# Swaps in a minibinder against ribosomal protein bS6

The target is small ribosomal subunit protein bS6.

Target sequence: MTQQPYYETMYILRPDIPEEEVESHVTKYRDILTEAGAEVLDNQMRGKRRLAYPIAKHKEGIYVQLSHNGDGQQVGVIEKAMRLSEDVIRYLTVKQEGPLPAPRVAPGTEAPAEPEAAAPA

Starting binder: GPSFKSPREAREMFQEYLFPEGPESEEELKAYYRENADEFREAFRRLREVAVGSTELIDEQEDFMERLINQ

Folding the sequences together gives this model.
């Protein structure tokens, strides 16, 4: 399969914000990417995780995965927005070369169970 | 350039090495890092290769591990 590389941003939100604010951040960063001309390929809340070390004195964080495609300029835009947020404790963007994820439906429907074994070895 | 080959690989690298599950105490974490130090160092090297923007998360995680196991 010939595929274009894409970007995967993982970000960590402070654990003490309301679910509504978590969802607001999820929507905000998707919109920022779209406005920057990027395509959002996947946008998943991965849940609260224990951090291996405290970050900004938090021992837990809410992990969100955001997959996007573009010319790369959108990475600086999204990371700047995350850096400016008081609720994002850390973020990391990596380059991903695997198959493009299936398109996600908007929030308000059941998220598809994207099988990790969709292509069993 | 360098990249992960699949979404599964990327998720596993994040969950295994940036958000490790299991150890619940500093002493258990220290033992876990000491037993697996070379694996973690290779993972951090790999993550840096594929990182596009800021690497602060990787740098802080590796620094924490190295300080902990050298106490």
């Amino acid at each position: 399969m010939t595929q274009q590389p894409y970007y995967e941003t993982m970000y960590i939100l402070r654990p003490d914000i309301p679910e509504e604010e978590v969802e607001s951040h999820v929507t905000k960063y998707r919109d920022i990417l779209t406005e920057a001309g990027a395509e959002v390929l996947d946008n998943q809340m991965r849940g609260k995780r224990r951090l291996a070390y405290p970050i900004a004195k938090h021992k837990e964080g809410i992990y969100v995965q955001l997959s996007h495609n573009g010319d790369g300029q959108q990475v600086g835009v999204i990371e700047k927005a995350m850096r400016l947020s008081e609720d994002v404790i850390r973020y990391l963007t990596v380059k991903q070369e695997g198959p493009l994820p299936a398109p996600r439906v908007a929030p308000g429907t059941e998220a598809p169970a994207e099988p990790e074994a969709a292509a069993p070895a | 350039g360098p990249s992960f080959k699949s979404p599964r690989e990327a998720r596993e690298m994040f969950q295994e090495y940036l958000f490790p599950e299991g150890p619940e105490s500093e002493e258990e974490l220290k033992a876990y890092y000491r037993e697996n130090a070379d694996e973690f160092r290779e993972a951090f090297r790999r993550l840096r290769e594929v990182a596009v923007g800021s690497t602060e998360l990787i740098d802080e995680q590796e620094d924490f591990m190295e300080r902990l196991i050298n106490q």

All structures and outcomes here are computed predictions, not assay measurements.

## Trial 1

S54→W gets this call: far worse predicted binding than the start, which is the first baseline. Binder S54 sits in a loop, hydrogen-bonds through its backbone to target E79 and rests against target Y91. With tryptophan the binder cannot be placed reliably, which suggests too little room for a large ring.

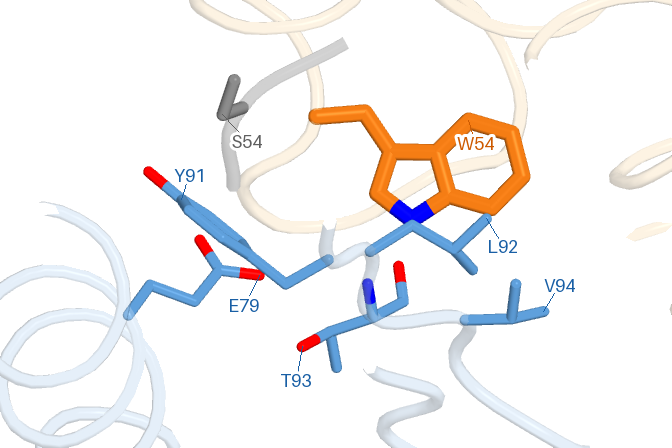
S54→W near target E79 and Y91, with the old side chain gray, the new one orange and target residues blue. Throughout, dashed lines are the polar contacts of just the one model drawn; the discussion ignores those that don't recur across predictions.

## Trial 2

Here is the call for F19→L: predicted binding is about flat. In its loop, binder F19 lies against target I12, L51 and Y63. Leucine keeps the last two, so a smaller hydrophobic residue seems adequate. The baseline is unchanged.

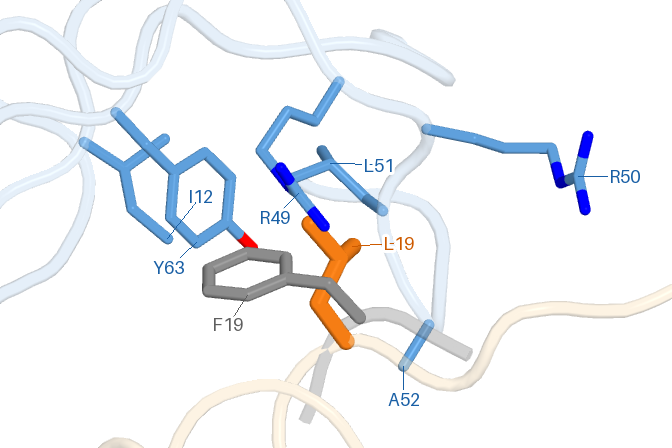
F19→L near target I12, L51 and Y63.

## Trial 3

With A10→S, F19→L, G53→E and L57→I together, predicted binding holds. Binder S10 adds a hydrogen bond to target Q96, L19 keeps part of its hydrophobic patch, and I57 meets target R90 and L92 as leucine does. Binder E53 reaches target V75 and G76 but brings its negative charge close to target E79. Gains and costs may cancel, and the baseline stays.

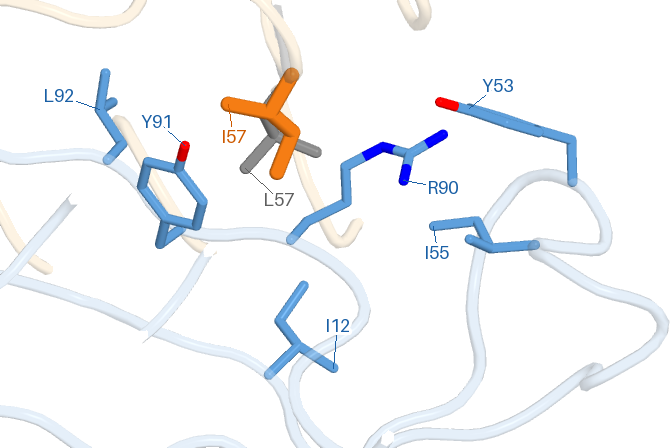
L57→I near target R90 and L92.

## Trial 4

The binder carrying G53→P and S54→F falls far below the baseline in predicted binding. No dependable pose emerges, so there are no new contacts to read. Proline may restrict a loop that glycine leaves flexible, and phenylalanine may crowd it. Neither swap is kept.

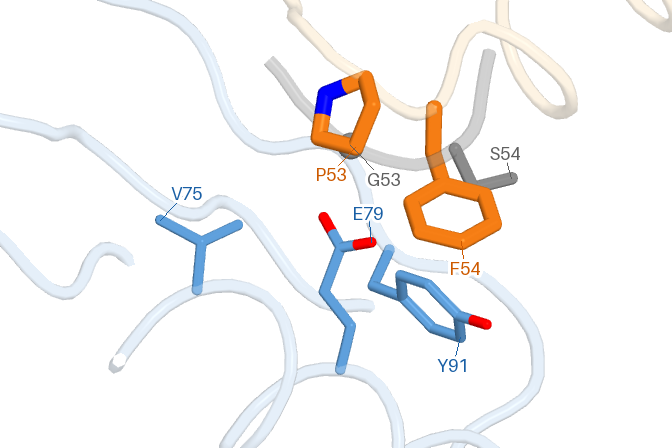
G53→P and S54→F, laid onto the baseline's pose near target V75, E79 and Y91.

## Trial 5

The predicted effect of P7→W, V52→Y, S54→K and F64→V on binding is severely detrimental. In the baseline, binder V52 nestles among target Y7, V75, V94 and K95, while F64 in helix 3 leans on target Y53. The variant has no trustworthy placement and is dropped. Crowding at binder positions 52 and 54 is plausible, but no swap is isolated.

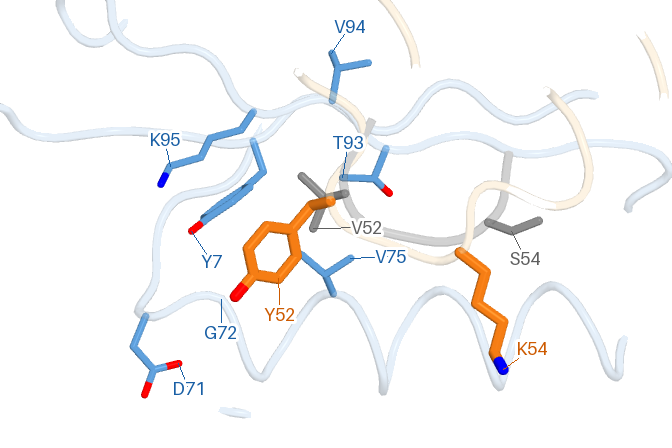
V52→Y and S54→K near target Y7, V75 and T93.

## Trial 6

For P7→N with R11→F, the call is far better predicted binding. Both sit in helix 1, and the pose shifts. Where proline only grazes the target, N7 hydrogen-bonds to the backbone of target K95, lies against Q96 and E97, and adds a backbone hydrogen bond to E97.

Binder position 11 trades a like-charge encounter with target R46 for packing against target E8, M10 and V94. Binder R8 and Q15 also gain contacts, while S3 loses some. Either swap could drive the gain, and the pair becomes the baseline.

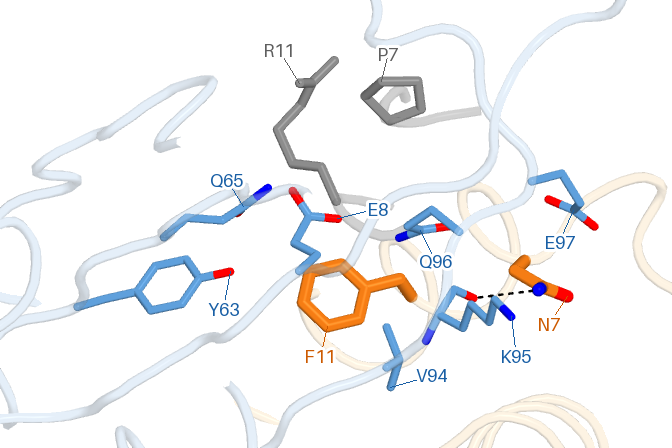
P7→N and R11→F near target E8 and V94 to E97, with the old binder laid onto the new pose.

## Trial 7

Here is the call for E56→W: predicted binding is sharply down. Binder E56 in helix 3 only brushes target R90. Tryptophan presses against that arginine, but the pose moves and binder N7 loses its hold on target K95, Q96 and E97. The new packing apparently cannot repay those losses, and the baseline stands.

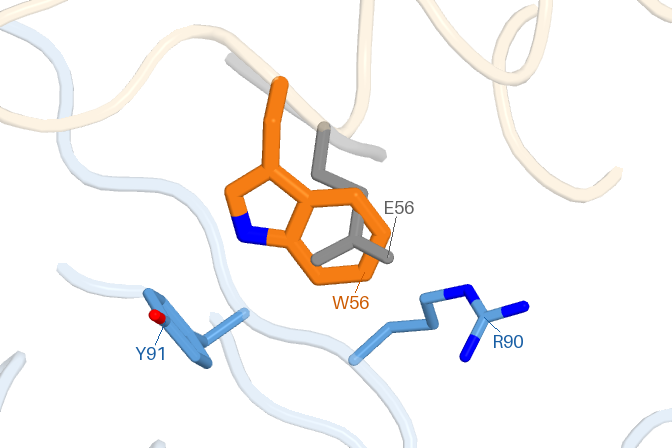
E56→W near target R90 and Y91.

## Trial 8

With S6→V and R8→A, predicted binding worsens. Binder loop position 6 has little target contact either way. Binder R8 makes a backbone hydrogen bond to target Q96 and lies against target P101, whereas alanine hardly reaches Q96. Neighboring binder N7 also loses its hydrogen bonds, suggesting that the start of helix 1 comes loose. Both swaps are discarded.

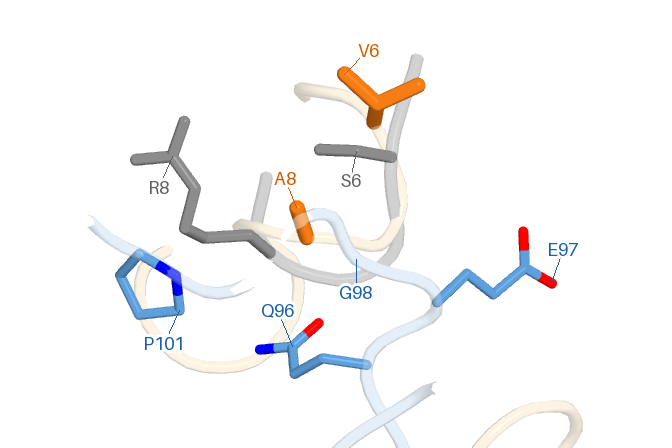
S6→V and R8→A near target Q96, E97 and P101.

## Trial 9

The binder carrying F11→R, Q15→E, E16→S and E24→Q outperforms the baseline in predicted binding. Binder R11 gives up packing on target M10 and V94 but forms a salt bridge with target E8. It is again near the positive target R46, which now pairs with binder E15. Like the glutamine it replaces, E15 also hydrogen-bonds to target Y63.

Binder positions 16 and 24 have little or no contact, so the complementary charges are the likeliest explanation, though they are not tested alone. All four swaps enter the baseline.

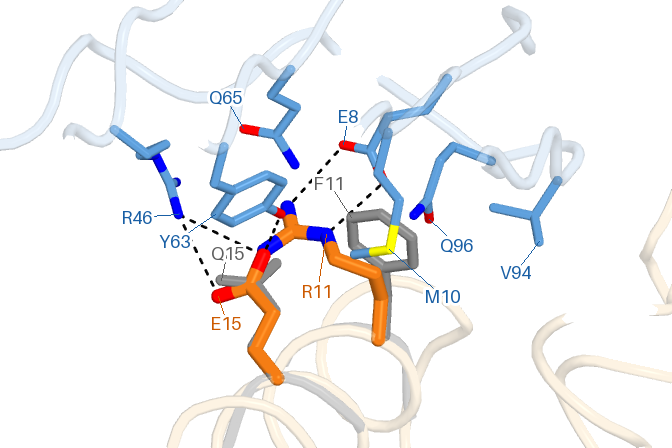
F11→R and Q15→E near target E8, R46 and Y63.

## Trial 10

The predicted effect of F19→I, P20→I, R46→A and V52→M on binding is strongly detrimental. Binder I19 loses target I12 and L51, and removing the binder's own R46, in helix 2, breaks a salt bridge to target E97. Binder I20 and M52 touch more of the target than their predecessors, apparently without compensating. The baseline is retained.

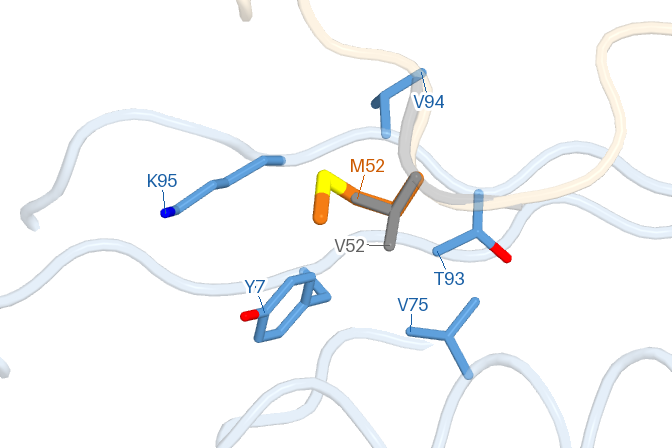
V52→M near target Y7, V75 and T93 to K95.

## Trial 11

F19→W with V52→W gets this call: far worse predicted binding. Both tryptophans keep the old partners, and W52 also reaches target K95 and G72. However, binder L18, P20 and E21 lose contacts with target L51, R50 and R49, respectively. The larger rings may push their neighbors away from the surface, and neither is kept.

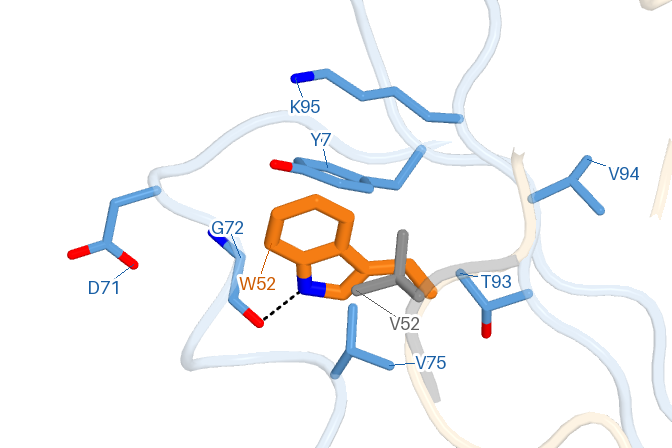
V52→W near target Y7, G72, V75 and K95.

## Trial 12

Here is the call for N7→Y, R8→E, L18→V and L47→N: predicted binding is steeply down. The pose shifts, and binder positions 7 and 8 lose their hydrogen bonds to target K95, Q96 and E97. Binder V18 meets target Y63 instead of L51 and A52, while polar N47 in helix 2 gives up leucine's contact with target V94. Any of these losses could matter, and the baseline stays.

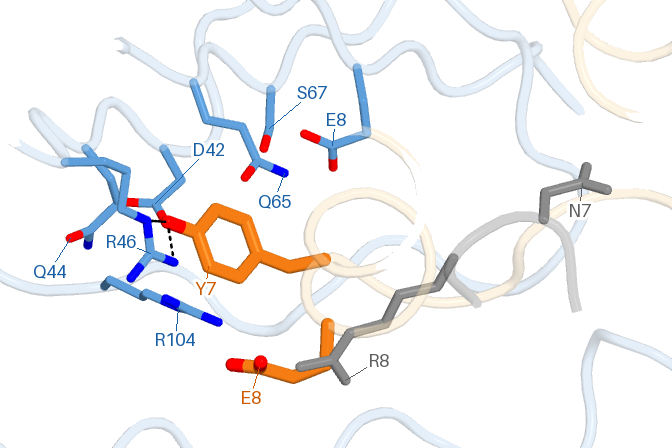
N7→Y and R8→E near target E8, D42 and Q65, with the old binder laid onto the new pose.

## Trial 13

With R8→P, R11→Q, L29→V and E56→L, predicted binding worsens greatly. Binder P8 lets go of target Q96 and P101, neutral Q11 cannot form the salt bridge to target E8, and the shorter V29 in helix 2 scarcely reaches target A52. Binder L56 does settle against target R90, but the combined losses seem to dominate. No swap is carried forward.

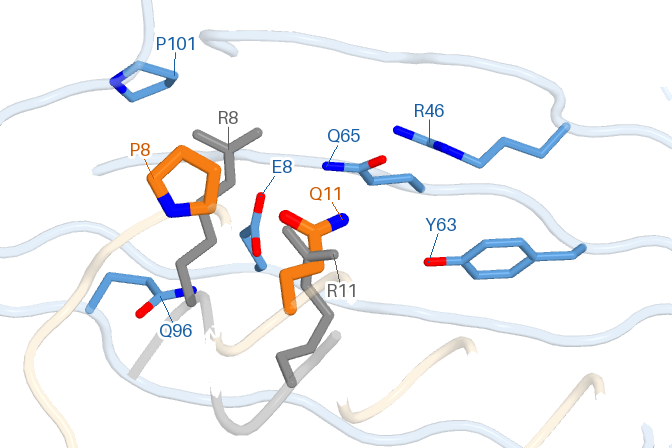
R8→P and R11→Q near target E8, Q96 and P101.

## Trial 14

The binder carrying S25→T roughly matches the baseline in predicted binding. Neither residue makes lasting target contact from this loop, which fits a neutral result. A salt bridge appears between binder E56 and target R90 without clear benefit, and the baseline keeps serine.

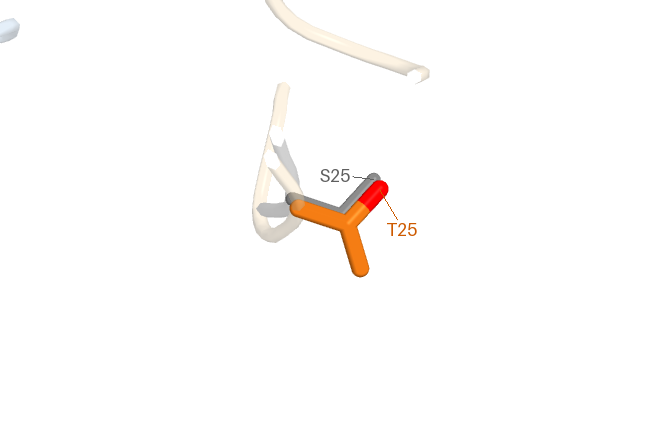
S25→T, with no target residue near enough to draw.

## Trial 15

The predicted effect of Y17→A on binding is favorable. Both residues only skim target A52 from helix 1, so their own contacts do not explain it. Elsewhere, binder L18 gains target Y53, and binder E56 forms a salt bridge with target R90. Removing the ring may let neighbors settle, although the same bridge brings no gain in trial 14. A17 joins the baseline.

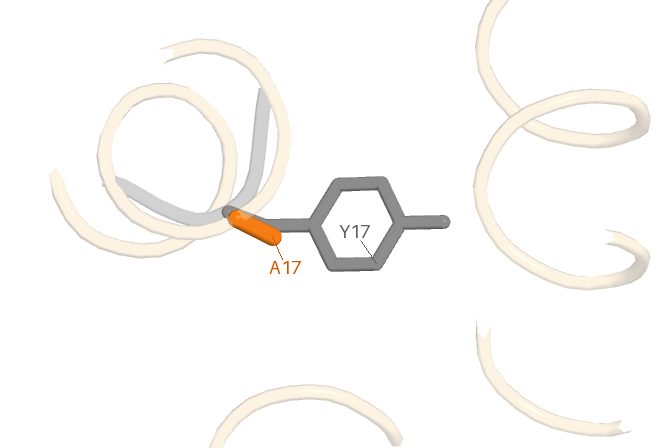
Y17→A, with no target residue near enough to draw.

## Trial 16

For F14→Y, E15→V, V50→Y and S54→F, the call is far worse predicted binding. In helix 1, binder Y14 leaves target M10 and L92 for V94, and V15 forfeits the polar bonds to target R46 and Y63. Binder Y50 keeps valine's contacts, while F54 adds packing on target E79 and Y91. The helix 1 losses may be responsible, though every variant with a large residue at position 54 fares badly. The baseline stands.

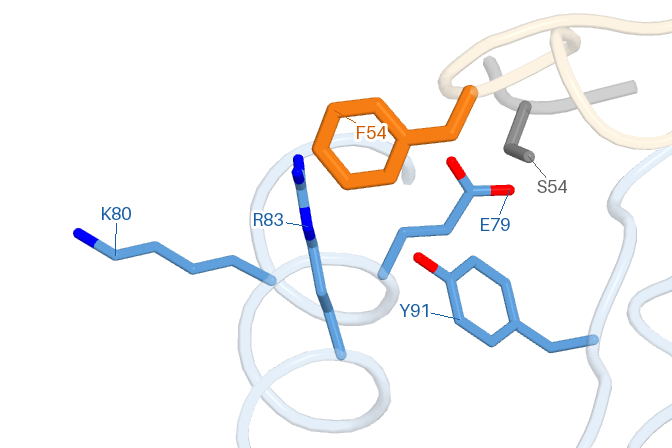
S54→F near target E79, K80, R83 and Y91.

## Trial 17

Here is the call for F14→Y, L18→Y, E21→K and E60→L: predicted binding is far down. Binder K21 and L60 lose salt bridges to target R49 and R90, respectively, and binder E56 also releases R90. Binder Y14 loses target M10, while Y18 trades target L51 for I12 and I55. Losing the acidic partners of those arginines is a plausible cause, and the variant is dropped.

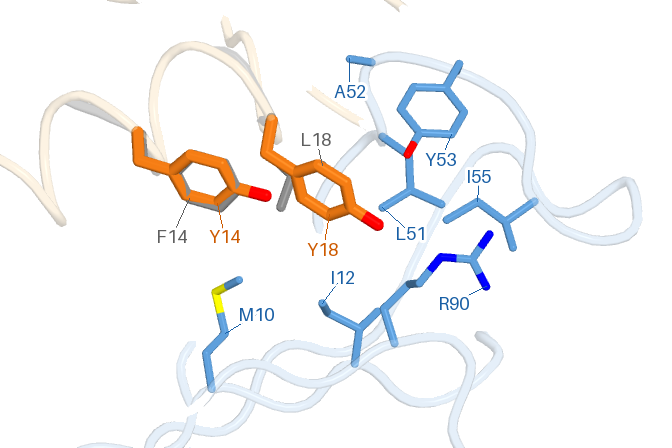
F14→Y and L18→Y near target M10, I12, L51 and Y53.

## The best design and what the target wants

The best design comes from trial 15, with far better predicted binding than the start. It carries P7→N, Q15→E, E16→S, Y17→A and E24→Q, with position 11 back at arginine.

Final binder: GPSFKSNREAREMFESALFPEGPQSEEELKAYYRENADEFREAFRRLREVAVGSTELIDEQEDFMERLINQ

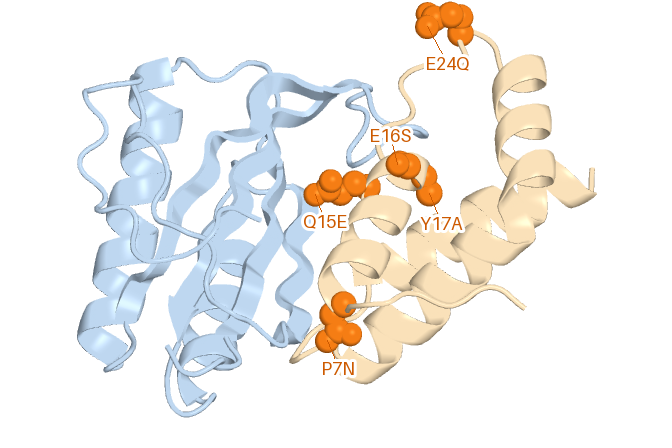
The final complex, with the target pale blue, the binder pale orange and side chains that differ from the start as orange spheres.

The predictions favor a hydrophobic center. Binder F14, L18 and F19 cover target M10, I12, L51, Y63 and L92, with leucine tolerated at position 19. From helix 3, binder L57 and I58 meet target L92, and F64 meets target Y53.

Around that center, they favor matched charges: binder R11 with target E8, binder R46 with target E97, and binder glutamates facing target R46 (E15), R49 (E21) and R90 (E56 and E60). They also favor hydrogen bonds from binder N7 and R8 to target K95 through E97, and backbone pairing of binder L18, V50 and V52 with target A52, K95 and T93.

The predictions disfavor bulk at binder positions 52 and 54, tryptophan at 56, and variants that strip away salt bridges or disturb the start of helix 1. Only S54→W and E56→W are isolated among these losses, so the rest is inferred from combined swaps. Larger side chains often add local contacts while others vanish elsewhere, so the modelled fit of the whole interface is the better guide.